# A helical minibinder against a GrpB family protein

A tryptophan projects from a helix of the target, a bacterial GrpB family protein, with isoleucine and leucine nearby and charged side chains farther out. This is the surface facing a minibinder of four helices.

Target: MIGLHRNTVEVVEHHPGWADLAASACQDIQRVAGDLFAGLQHVGSTAVPDLPAKPIIDIAAGICTPDVVPELLELMPTIGYLYCGDGTNGGHLFVKESSPDVRTIHVHVVEHNGTQWRNYLLFRNLLRQDPDIRRQYAALKQELGERFCDDRPSYTASKHDFIWGILEARVSQSQSKPSEG

Starting binder: QSIAEVIDEFEDLFRRLIRIGEDNVSEEDVEELIELLAEIFGLNDETVERLYEIFRKSPEDFFDVMDLFRMMLQ

A model of the two together, with the target as the first chain:
């Protein structure tokens, strides 16, 4: 099952078919605009087995120059994507819907090997490889989604381990230079 | 103030600082960004100091880390 009504927050168990849906979406993008992208990657929580997620596919789509964006604005609608971004932070968002206000796929157009690209891949890869980081992240997201009062969040040992693990991984990536794209 | 509003303030400040450029941000801007993040995640003083250390060593790395946290809140 894929798709989430706009303005709703629903987290569901991981669906093994999400990888195939993401691959199909990447194939469609490649067919119409593939020469404009240096890379297409399934990212976000739906790219992580055993992680509950909102049922929306996230794709990171890497460009080498913003000069391709006008062509993307013409091509992406031909395969059902609506432009929903404004270029803030150098990123652009295309959204596919199965019906009005039911979002199924977000395509995040970002600089290939830029900060956002590297962060999408780093975060996905950490969650894929480390069951403890995955569990800690799932708990953090549930806590943030359940807040209805102004109470300050507690800083637990679990949050400490998660945050410091992310910081150390990010610093190590800066020393390595090349991203895997 | 709700956590959602703090997250929005964090995102708005991050966008403004990226727009003016890493070389042009003040220590006050960095302090405000860290304070918003600390409120969102409930960070302790040691973790806040680590974020300052990252900034002092490399403003580029600091803003890359801030963008990673922004992505995690989506």

All structures and binding outcomes here come from computation, with nothing measured. Each mutant is made from the running best and compared with it. Residues numbered above 74 belong to the target, and the rest to the binder unless stated otherwise.

## D61L

D61L is expected to make a stronger binder. In helix 4, aspartate's hydrogen bond to S174 gives way to leucine lying against V171, while I54 gains contact with L167. Covering nonpolar surface is probably worth more here than the polar bond. This mutant becomes the running best.

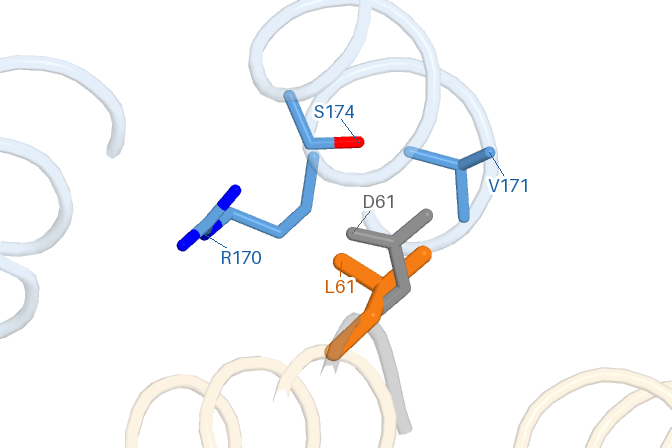
D61L beside R170, V171 and S174, with the old side chain gray, the new one orange and target residues blue. The close-ups each come from a single predicted structure, whose polar contacts are dashed; the discussion ignores those that don't recur across predictions.

## L43W

With L43W, a much weaker binder is expected. Leucine, in the loop between helices 2 and 3, rests on I163. The mutant cannot be placed reliably, perhaps because the indole is too bulky for that space. Leucine stays.

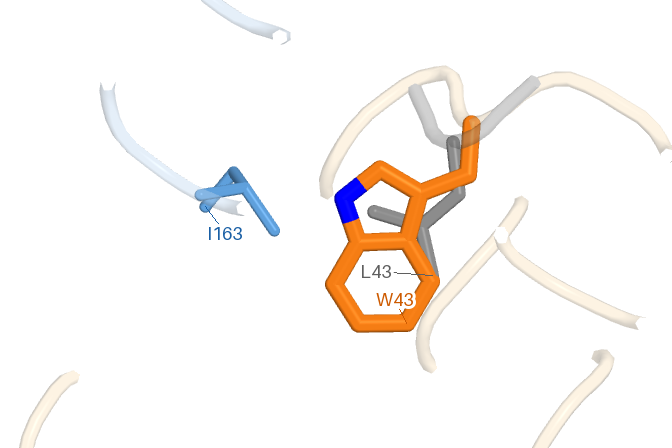
L43W near I163, overlaid on the earlier pose.

## F69L

F69L is also expected to bind far more weakly. The helix 4 phenylalanine spans I163, I166 and L167, and no dependable binding arrangement emerges without it. Leucine is hydrophobic too, but may be too small to cover this patch. The change is discarded.

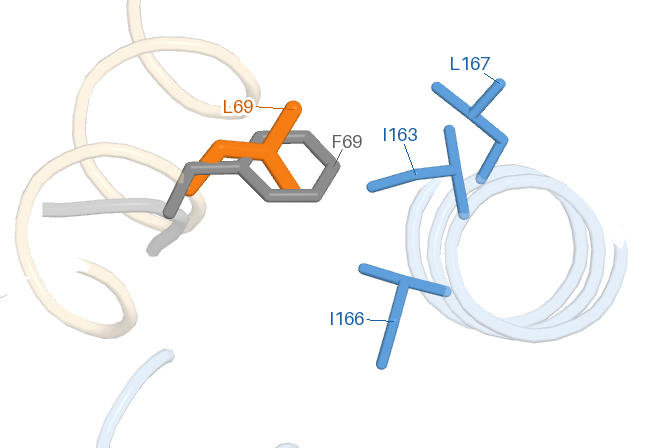
F69L with I163, I166 and L167.

## D64E/Q74E

The D64E/Q74E mutant is expected to be a stronger binder. In helix 4, the longer E64 keeps the salt bridge to R170, adds one to R118 and trades a hydrogen bond to T115 for one to S174. At the C-terminus, E74 retains the backbone hydrogen bond to K141 and gains a bond to Y120. Either change could be responsible, and both carry forward.

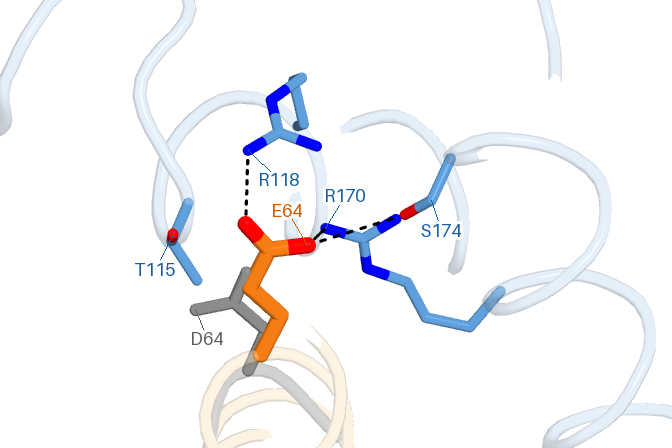
D64E among T115, R118, R170 and S174.

## I3D/L73D

A far weaker binder is expected from I3D/L73D. I3 in helix 1 lies against L144 and R147, while L73 in helix 4 only grazes K141 and L144. The mutant's placement is uncertain. Charges near L144 or in the binder's own packing could be costly, and neither change is kept.

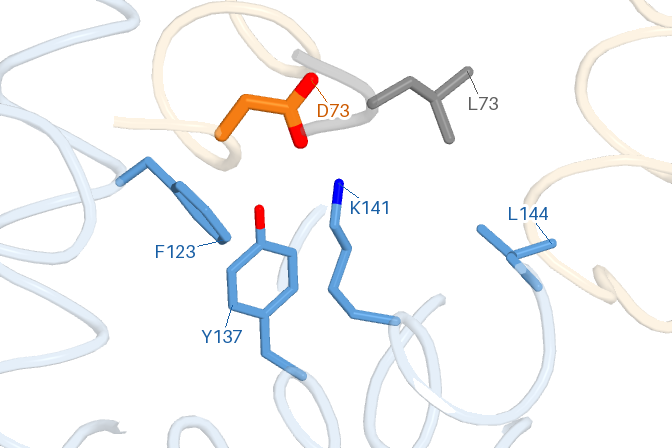
L73D near F123, Y137, K141 and L144, overlaid on the earlier pose.

## R15K/T47I

Together, R15K/T47I are expected to give a stronger binder. In helix 1, arginine skims D86, whereas lysine settles against T88, as E11 and R70 now do. In helix 3, threonine touches W164, but isoleucine also reaches H160 and I163. Broader nonpolar contact is a plausible contributor, although its share cannot be separated. The pair joins the running best.

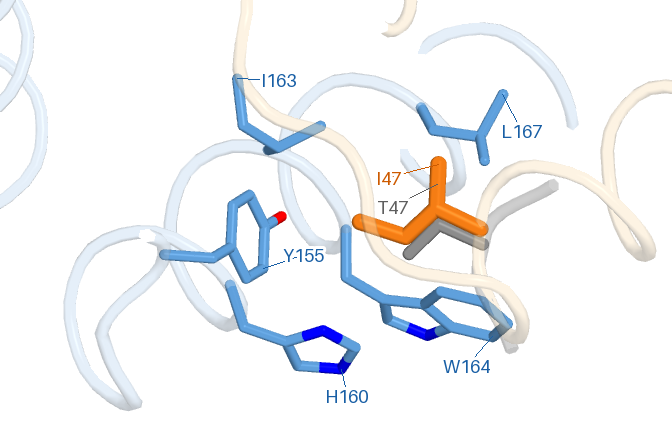
T47I with Y155, H160, I163, W164 and L167.

## K15R/E46N

K15R/E46N is expected to be a much weaker binder. Residue 15 meets T88 either way, though E11 loses that contact. In helix 3, glutamate lies along W164, which the shorter asparagine hardly reaches. Uncovering the indole may matter, but the reversion to arginine could also contribute. Both are dropped.

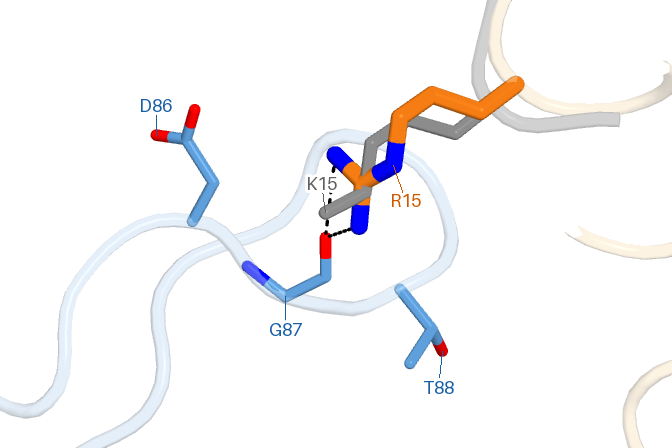
K15R beside D86, G87 and T88.

## L68I

The expectation for L68I is a weaker binder. Both isomers contact N119, I166 and R170 from helix 4, but V65 loses L167 and M72 loses its backbone hydrogen bond to Y137. Branching nearer the backbone may unsettle the helix's fit, despite new contacts with R147 and F148 elsewhere. Leucine remains.

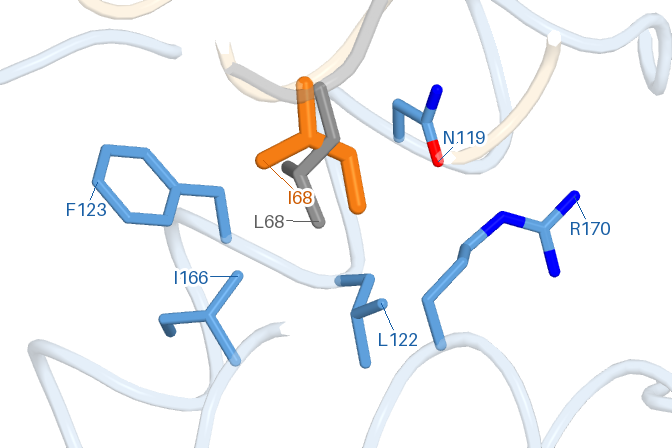
L68I among N119, L122, F123, I166 and R170.

## M71F

M71F is expected to weaken binding greatly. Methionine in helix 4 touches N119, Y120 and F123, whereas phenylalanine keeps only Y120. E74 also loses its hydrogen bond to Y120, and E11 and R70 leave T88. The rigid ring apparently fits poorly and is not retained.

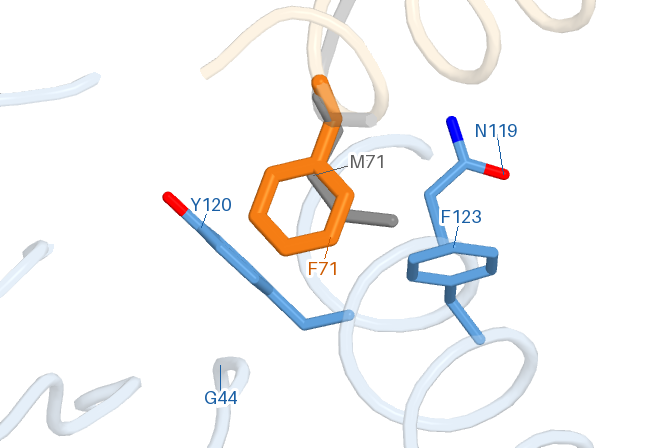
M71F with the target's G44, N119, Y120 and F123.

## I47M/M71I

I47M/M71I is expected to yield a stronger binder. M47 has the same partners as isoleucine: H160, I163 and W164. I71 keeps N119 and Y120 but gives up F123, and E74 comes close to the target's like-charged D58. These contacts do not explain the gain. The mutant becomes the running best.

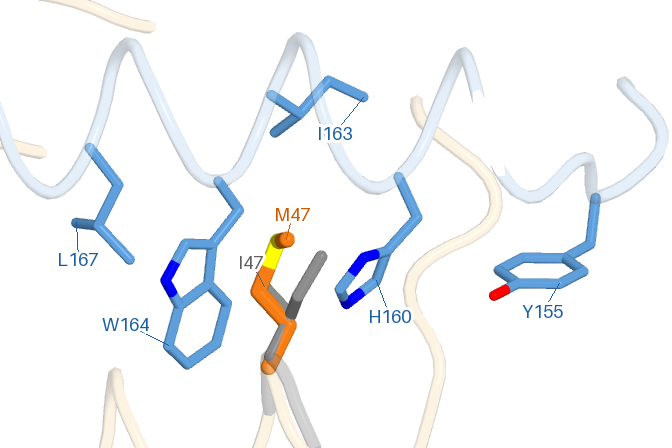
I47M beside Y155, H160, I163, W164 and L167.

## L51K/E64D

For L51K/E64D, a far weaker binder is expected. Lysine in helix 3 all but loses leucine's contact with L167. The shorter D64 still pairs with R170 but no longer engages R118, T115 or S174. The binder shifts and lets go of R152 and P153. Lost hydrophobic cover and reduced reach may both contribute, and the pair is set aside.

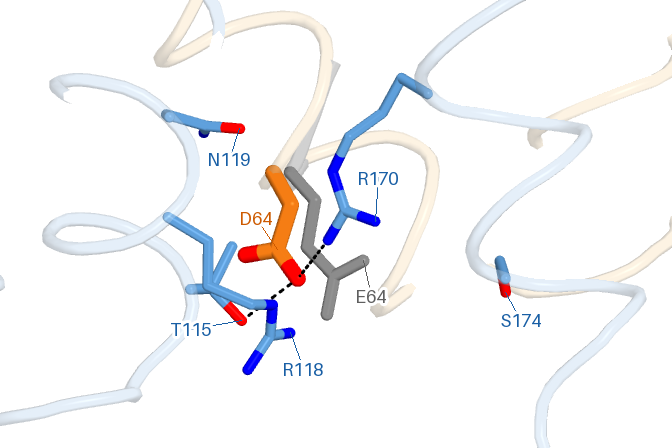
E64D with T115, R118, N119, R170 and S174.

## E64Q/L68F

The E64Q/L68F mutant is expected to be a weaker binder. Neutral glutamine preserves the hydrogen bonds to N119 and S174 but forfeits the salt bridges to R118 and R170. F68 adds L122 to leucine's partners, while distant contacts with R152 and P153 disappear. Lost charge, added bulk or both could be the cause. Neither change advances.

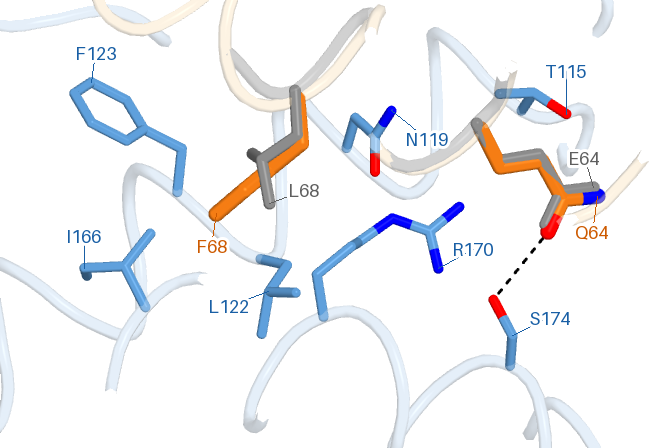
L68F and E64Q among T115, N119, L122, F123, I166, R170 and S174.

## I40W/D67L

Much weaker binding is expected with I40W/D67L. I40 in helix 2 brushes L144 and P153, while D67 in helix 4 touches T115 and hydrogen-bonds to N119. Leucine cannot make that side-chain bond, and tryptophan may crowd its surroundings, but the modelled complex is too uncertain to tell. The running best stands.

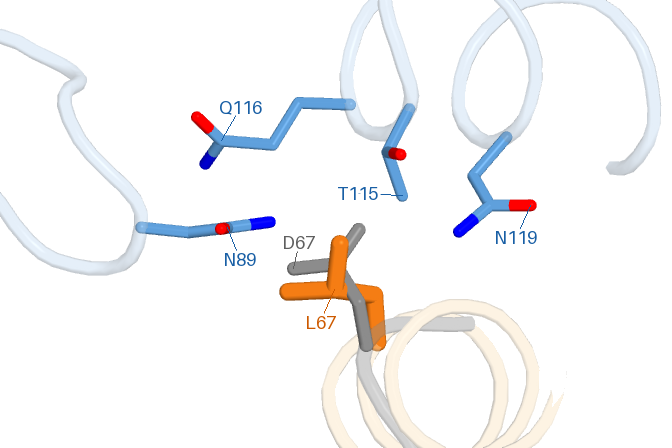
D67L near N89, T115, Q116 and N119, overlaid on the earlier pose.

## M72F

M72F is expected to be a far weaker binder. In helix 4, phenylalanine keeps methionine's contacts with F123, F162 and I166 and adds L127 and the Y137 ring. However, Q1, I3 and E39 lose their hold on R152 and P153. The ring may fill this aromatic pocket at the expense of the overall fit, so methionine stays.

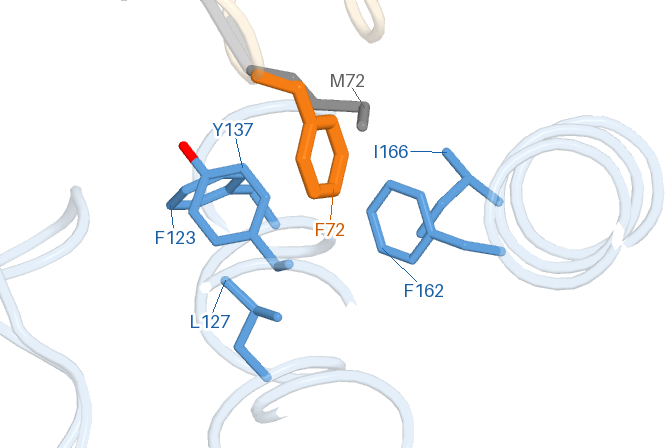
M72F with F123, L127, Y137, F162 and I166.

## F14M/L73Y

From F14M/L73Y, a weaker binder is expected. Residue 14 in helix 1 still meets T88, and residue 73 still only grazes L144. Elsewhere, L51 loses L167 and M72 loses F162, while D67 gains a hydrogen bond to N89. The effect may be indirect, and both changes are dropped.

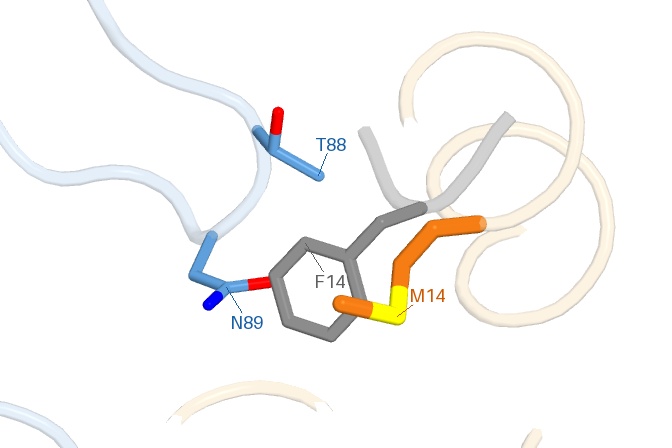
F14M beside T88 and N89.

## L73G

L73G is expected to produce a much weaker binder, and no reliable complex is found. Since leucine scarcely meets L144, lost contact explains little. Glycine may instead loosen the end of helix 4 or leave a gap in the binder's own packing. Leucine is retained.

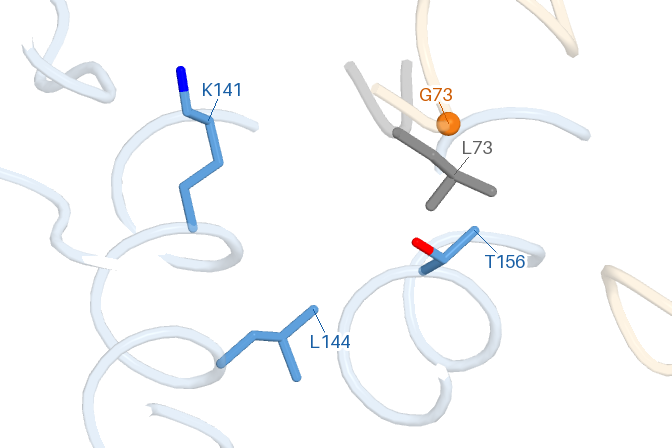
L73G near K141, L144 and T156.

## The final design

The best design is the I47M/M71I mutant, which carries R15K/T47M/D61L/D64E/M71I/Q74E relative to the start. Its interface is modelled with confidence, and it is expected to be a far stronger binder than the starting design.

Final binder: QSIAEVIDEFEDLFKRLIRIGEDNVSEEDVEELIELLAEIFGLNDEMVERLYEIFRKSPELFFEVMDLFRIMLE

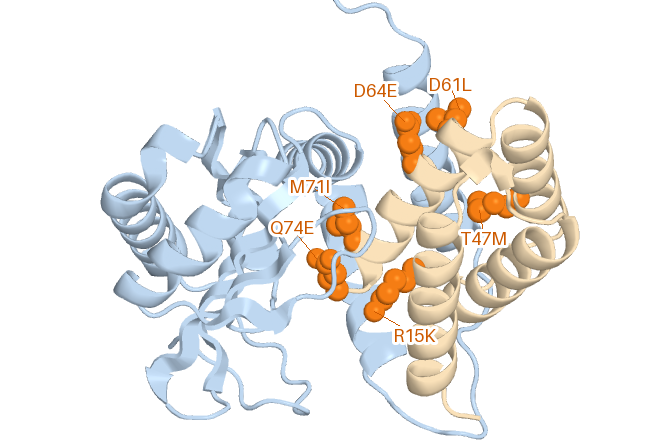
The final complex, with the target pale blue, the binder pale orange and side chains that differ from the start as orange spheres.

## What this target wants

The predictions favor hydrophobic cover along the target helix bearing I163, W164, L167 and V171. The binder supplies it with leucines at 43, 51 and 61, phenylalanine at 69, and methionine or isoleucine at 47, while E46 lies along the tryptophan. Near F123 and Y120, the preferred side chains are nonpolar but not aromatic: leucine at 68, methionine at 72, and isoleucine or methionine at 71.

At the polar edge, the favored designs have glutamate at 64, with the charge and length to reach both R118 and R170, and keep D67 beside N119. This preference is less certain, because those positions change only alongside others.

The predictions argue against larger rings at 43, 71 and 72, a smaller side chain at 69, branching near the backbone at 68, and glycine at 73. Extra local contacts do not guarantee an improvement, and a residue that hardly meets the target may still be needed.